User: How does a binder suit a site that mixes aromatic and aliphatic side chains, which favor burial, with charged ones, which need water or a partner? The target is a GCN5 family acetyltransferase from Bacillota, and the binder is a 93-residue minibinder.

Target: MNMTPFPELETKRLLLKEIRQSDSQDIFHIFSSDEVTKFYDVESFKNMKQAEALIQRWNERFENGQVIRWGIALKSDGRVIGTCGFHGWLKQHHKAAMGYELAPEFWQQGYMTEVAQEIVEYGFNNLELNRIEAFVEPENTGSRELLKKIGFSEEGILKENYYWKDRFVDNVIYAFLKKEYV

Starting binder: MRRRREEDDGLTPEQRNKIANIIEDFLEQRGIYSPQIAVLLTELYGSVLLRLLAIVESESEDALAEVLRVMREAKAELDAEEEEEEEEEEAEQ

Predicted starting complex, target first:
């Protein structure tokens, strides 16, 4: 059960770091944005305690080997501008789902492509994943374009996959297999 | 009064975390993950957590829908309690 130290990663412009309570103001900024939380179908964060609780949940689940969630930090000033990682991890099946968020002011600057390529490589090479999934609402065209750009294939639509807040929600399922990577 | 949502309702903090982990894994394996849901699970009464656990463990075809419904109802109740507390504080002024 004892895990190696948190696996921090680097890209050209970014540090992918362990998220700590000292990052809670940056986490609050990210998740208090309605644009960031648009497809979660829940309210954005209203106070710092919510950010603190989220960080605690991520850290506990990392220690239990269930989740890994990186903070996306700018090398230039150390600000955490987003998060990314793997969850829904089924180790016996060598698969996990990839998730990510970025504060809106940092969209469309190639940051998320840079991050996604790095963590996909980490997932295949270091986490022994064979299959990386992503579940995206059909209307989230930005995420769908990103996934296709980095090498995911659309496998289909899970029509009315679940019922939430008085509507049936569709998911488009994307996957990237290790044999397709390099 | 402000501790009522967090008060011991038969579960230790360790038990609460274990149940929350099970519920989060259940949702995530079905393509549902949300920072707000993770936070909500830390705020729920133990009776609600136990109810959610029972639904997950039932392996019912409707388990996902029931989990989401129970969580929504619990969130609405918590929000209503917060509004009452805020109104009482304002009325004291």
């Amino acid at each position: 059960m004892n895990m190696t130290p948190f696996p921090e990663l680097e890209t050209k412009r970014l540090l992918l770091k362990e998220i700590r309570q000292s990052d809670s103001q940056d986490i609050f900024h990210i998740f208090s944005s309605d644009e960031v939380t648009k497809f979660y179908d829940v309210e954005s964060f209203k106070n710092m305690k919510q950010a603190e609780a989220l960080i605690q949940r991520w850290n506990e689940r990392f220690e239990n080997g269930q989740v890994i969630r990186w903070g996306i930090a700018l090398k230039s000033d150390g600000r955490v501008i987003g998060t990314c990682g793997f969850h829904g991890w089924l180790k016996q099946h060598h698969k996990a789902a990839m998730g990510y968020e970025l504060a809106p002011e940092f969209w469309q600057q190639g940051y998320m492509t840079e991050v996604a390529q790095e963590i996909v490589e980490y997932g295949f090479n270091n986490l022994e994943l064979n299959r990386i999934e992503a579940f995206v609402e059909p209307e989230n065209t930005g995420s769908r374009e990103l996934l296709k750009k980095i090498g995911f294939s659309e496998e289909g639509i899970l029509k009315e996959n679940y019922y939430w807040k008085d509507r049936f929600v569709d998911n488009v399922i994307y996957a990237f297999l290790k044999k397709e990577y390099v | 009064m402000r501790r009522r949502r967090e008060e011991d309702d038969g579960l230790t903090p360790e038990q609460r975390n274990k149940i929350a982990n099970i519920i989060e894994d259940f949702l995530e394996q079905r393509g549902i993950y949300s920072p707000q849901i993770a936070v909500l699970l830390t705020e729920l009464y133990g009776s609600v957590l136990l109810r959610l656990l029972a639904i997950v463990e039932s392996e019912s075809e409707d388990a996902l829908a029931e989990v989401l419904r129970v969580m929504r109802e619990a969130k609405a109740e918590l929000d209503a309690e917060e509004e009452e507390e805020e109104e009482e504080e304002e009325a004291e002024q």

Model: It has to match shape and charge together. All structures and outcomes here are computed predictions, with no lab measurement behind them.

User: What do the binder edits Q36P and A38V do?

Model: Predicted affinity increases greatly, and this variant becomes the current lead. In helix 2, P36 gives up glutamine's hydrogen bond to the target's E43 backbone but adds Y40 to its contacts with V42 and F45. V38 rests against target L54 and R57, which alanine hardly reaches. Better nonpolar packing probably helps, though neither edit is tested alone.

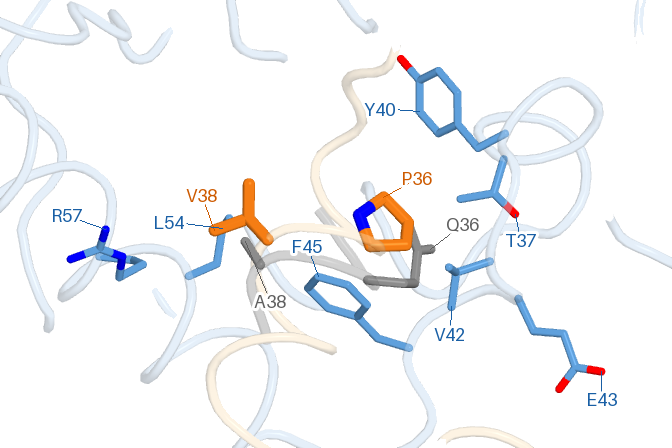
Q36P and A38V near target Y40, V42, F45, L54 and R57, with old side chains gray, new ones orange and target residues blue. The close-ups each come from a single predicted structure, whose polar contacts are dashed; the discussion ignores those that don't recur across predictions.

User: What about E24S, Y33L, S34R and R72H?

Model: The modelled interaction gets much weaker, with no reliable placement of the binder. In the current lead, E24 pairs with target R57 and R61, Y33 hydrogen-bonds to target W58, S34 meets target Y40, and R72 lies against target Y163 and W164. Any of these replacements could be responsible.

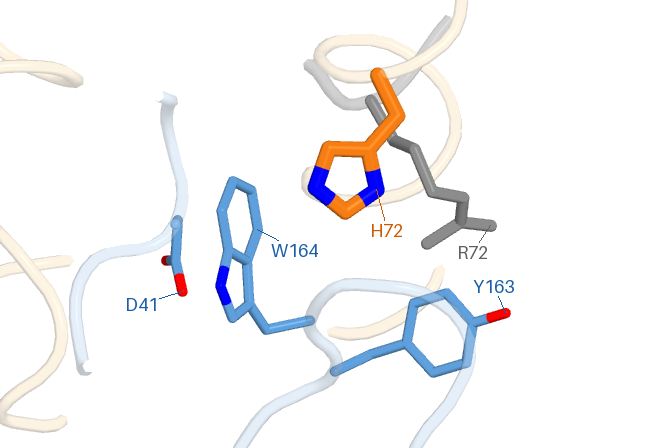
R72H beside target D41, Y163 and W164.

User: And M1S with D25Q?

Model: Predicted affinity is essentially unchanged, so neither edit is kept. Binder position 1 has no lasting contact either way. In helix 1, Q25 loses aspartate's salt bridge to target R61, suggesting that this pairing is dispensable.

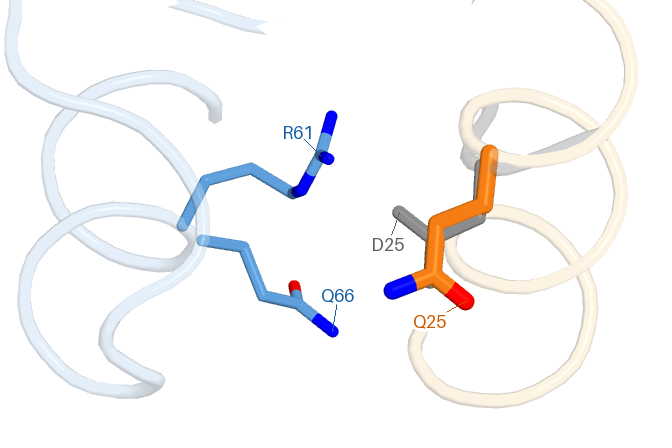
D25Q beside target R61 and Q66.

User: How do I37L and K75Q fare?

Model: This is expected to be a much weaker binder, and its position is uncertain. Beforehand, I37 in helix 2 leans on target D41, while K75 in helix 4 grazes target V42 and E43. Such modest contacts don't explain so large a drop.

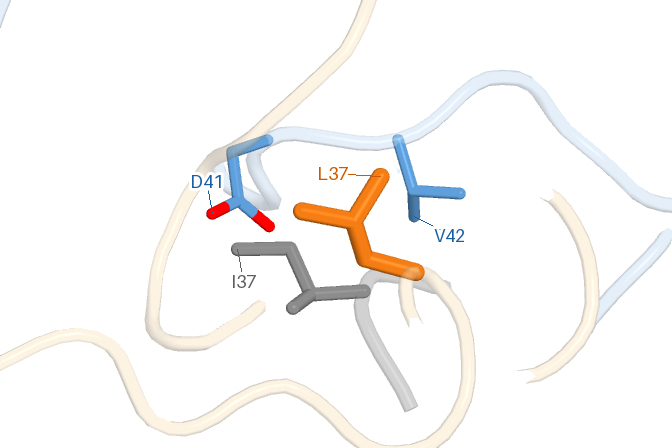
I37L beside target D41 and V42.

User: What happens with E24Q and E43Y?

Model: Predicted affinity decreases sharply. Q24 replaces salt bridges to target R57 and R61 with a hydrogen bond to R57. Binder Y43 loses glutamate's hydrogen bond to target Q50. Removing a negative charge beside the arginines is a plausible cause, though the tyrosine may contribute.

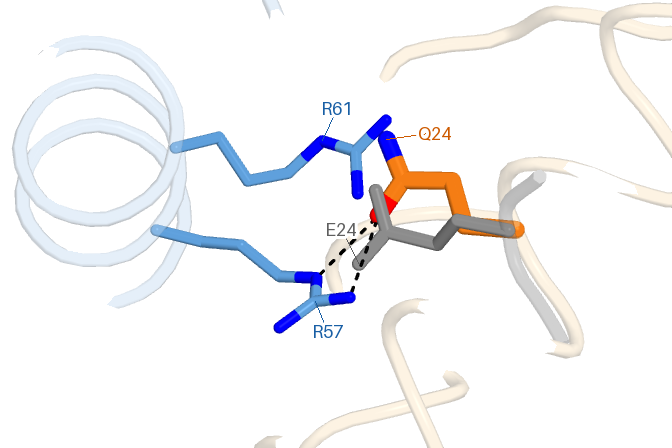
E24Q beside target R57 and R61.

User: And Y33F, V39G, L64E and L68H together?

Model: The modelled interaction becomes far weaker. F33 lacks tyrosine's hydroxyl and loses the hydrogen bond to target W58. G39 gives up valine's packing against target F45, Q50 and L54, making a backbone hydrogen bond to Q50 instead. H68 loses leucine's contact with target Y162 and W164, while position 64 stays peripheral. Lost hydrophobic packing probably accounts for part of this.

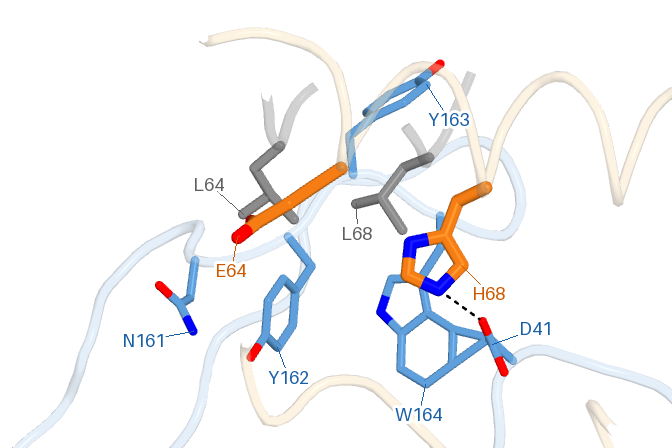
L68H and L64E near target D41 and N161 through W164.

User: What do P36Y and L68Y give?

Model: The variant is expected to be a weaker binder. Y36 touches target V42 and E43 but loses proline's contacts with Y40 and F45. Y68 retains leucine's partners, target Y162 and W164, so position 36 seems the likelier cause.

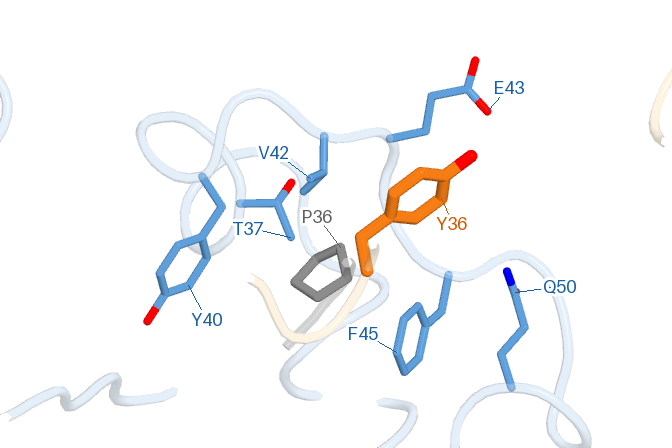
P36Y near target Y40, V42, E43 and F45.

User: How about Q29E with Y33D?

Model: There is a large decrease in predicted affinity. E29 only brushes target L90, where glutamine sits snugly. In the binder's loop, D33 hydrogen-bonds to target H87 instead of W58. A small, charged side chain may be a poor substitute for the aromatic ring, but the edits aren't separated.

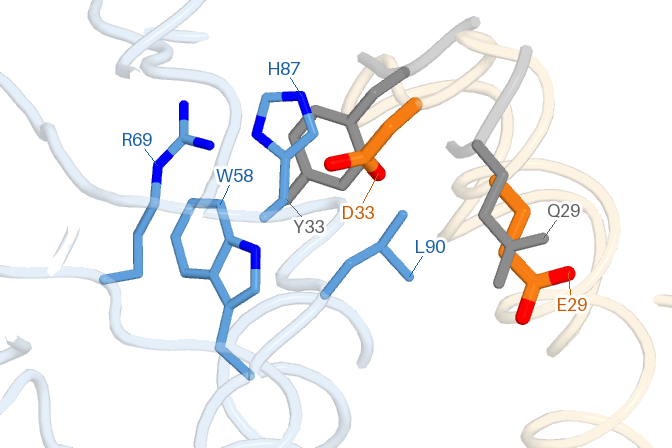
Y33D and Q29E near target W58, R69, H87 and L90.

User: What about N17S, E28A, P36M and V38A?

Model: The modelled interaction gets far weaker, leaving no dependable arrangement to inspect. The edits replace N17, which hydrogen-bonds to target E60, and E28, which pairs with target R61. They also replace P36 and V38, which cover nonpolar target surface including Y40, F45 and L54.

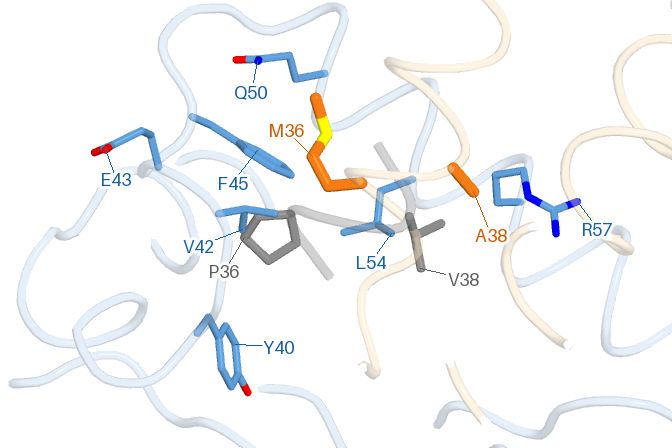
P36M and V38A near target Y40, V42, F45, L54 and R57.

User: And N17S, N21D, E28A and I32V?

Model: Predicted affinity increases, and all four edits enter the current lead. D21 turns a hydrogen bond to target R57 into salt bridges with R57 and R61. S17 switches its hydrogen bond from target E60 to R57. A28 surrenders a salt bridge to target R61, and V32 still contacts target Y162.

The acid may be better placed at 21 than at 28. Since N17S and E28A are tolerated here, the previous drop may stem from P36M and V38A, unless D21 is compensating.

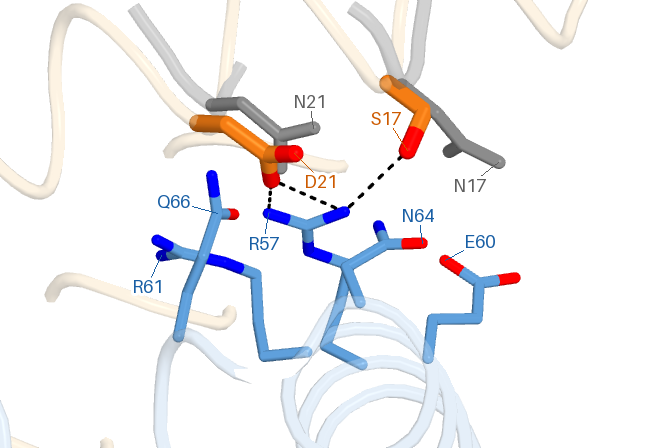
N21D and N17S near target R57, E60 and R61.

User: What do D21E and A28F do?

Model: A much weaker binder is expected. E21 keeps the charge but loses both salt bridges and only skims target R57. F28 presses against target R61, whereas alanine lightly touches target H87, G88 and F135. The longer acid may fit poorly, or the ring may disturb the arginines.

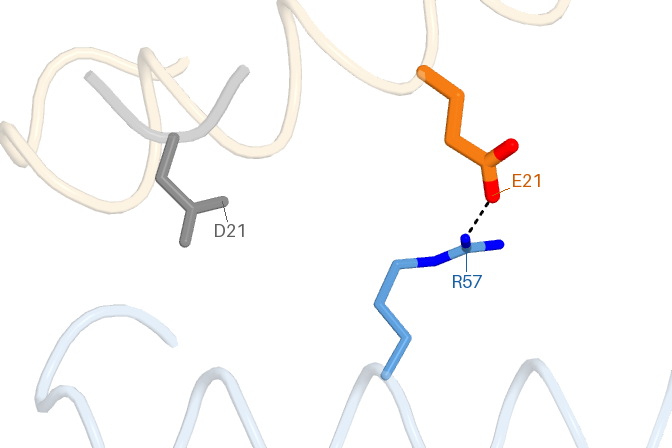
D21E beside target R57, with the old binder laid onto the new pose.

User: How do Y33L, P35R, V39L and L68H turn out?

Model: Predicted affinity decreases steeply, and the binder cannot be placed with confidence. In the current lead, P35 nestles among target F31, Y40, L54 and W58, a nonpolar pocket that probably suits arginine poorly. The other edits also alter contacting residues, including V39 against target F45, so the cause is unresolved.

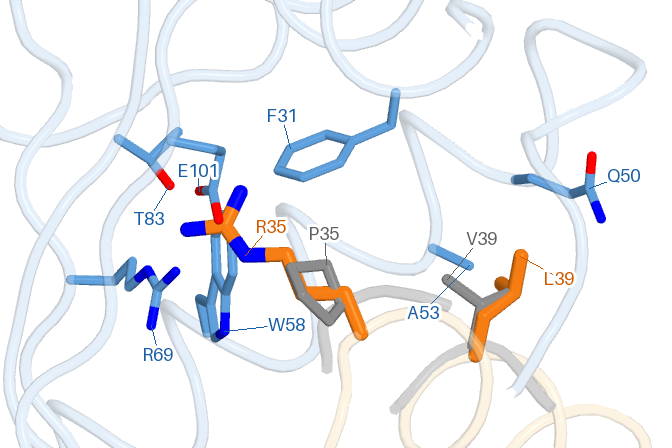
P35R and V39L near target F31, Q50, A53 and W58, with the variant laid onto the earlier design's pose.

User: What about E43L and L64H?

Model: The modelled interaction stays about as strong, and the current lead stands. Binder L43 loses a faint contact with target Q50. H64 hydrogen-bonds to the backbone of target N161, which leucine merely grazes. An added hydrogen bond at the rim need not help, perhaps because water competes for it.

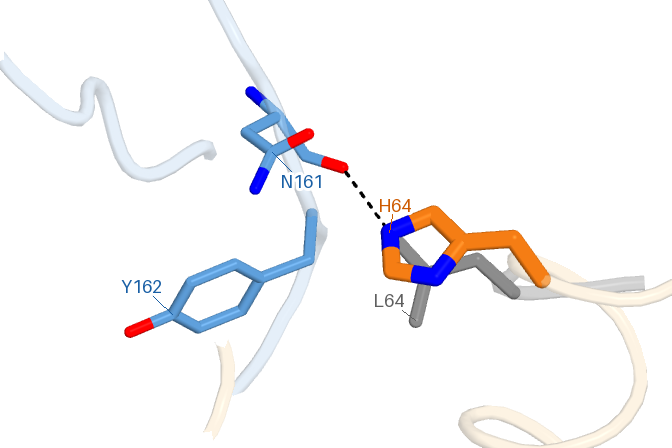
L64H beside target N161 and Y162.

User: And D25Y with L68M?

Model: The modelled interaction is much weaker, with no trustworthy pose. The edits remove an acid paired with target R61 and change the leucine against target Y162 and W164. Since D25Q is tolerated in an earlier design, tyrosine's bulk or methionine's flexibility seems likelier to matter than the lost charge.

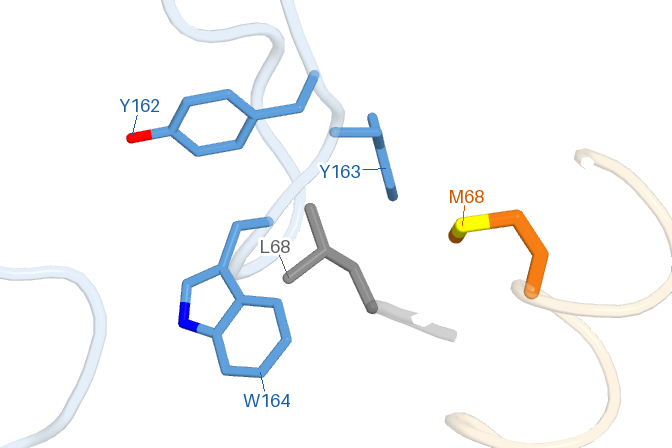
L68M near target Y162, Y163 and W164, with the variant laid onto the earlier design's pose.

User: What comes of E24D and A28K?

Model: Predicted affinity decreases greatly. The shorter D24 keeps the salt bridge to target R61 but loses the one to R57. K28 lies more firmly against target H87 than alanine does, and binder Y33 loses its hydrogen bond to target W58. Reduced reach, or a positive charge near the arginines, could explain this.

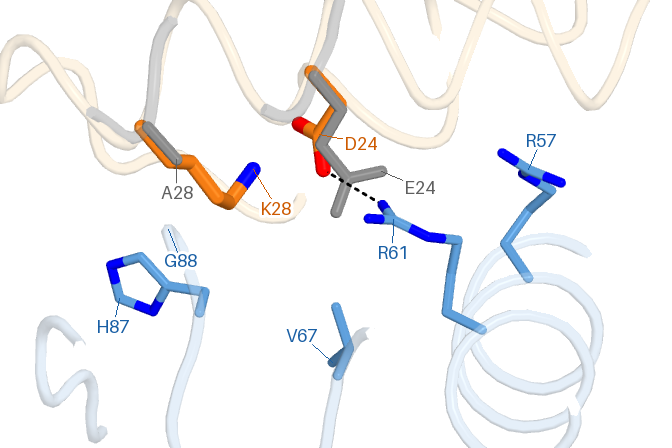
E24D and A28K near target R57, R61, H87 and G88.

User: Which design is best overall, and what does this target want?

Model: The best carries N17S, N21D, E28A, I32V, Q36P and A38V, and is expected to be a much stronger binder than the starting design.

Final binder: MRRRREEDDGLTPEQRSKIADIIEDFLAQRGVYSPPIVVLLTELYGSVLLRLLAIVESESEDALAEVLRVMREAKAELDAEEEEEEEEEEAEQ

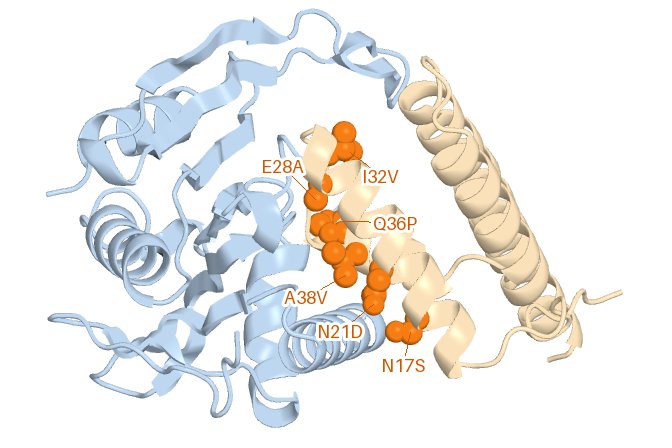
The whole final complex, with the target pale blue, the binder pale orange and side chains that differ from the start as orange spheres.

Because the edits come in groups, preferences at single positions are inferences. The predictions favor compact nonpolar side chains on binder helix 2: P35, P36, V38 and V39 against the target patch around Y40, F45 and L54, with I37 alongside. On helix 1, they favor acids of suitable reach, aspartate at 21 and glutamate at 24, facing target R57 and R61. They also favor keeping binder Y33 for its hydrogen bond to target W58, and L68 against target Y162 and W164. Binder positions 43 and 64 appear more forgiving.

The predictions disfavor variants that neutralize or resize those two acids, put bulk at 25 or 36, place a ring or positive charge at 28, introduce charge at 33 or 35, or shrink the valines at 38 and 39.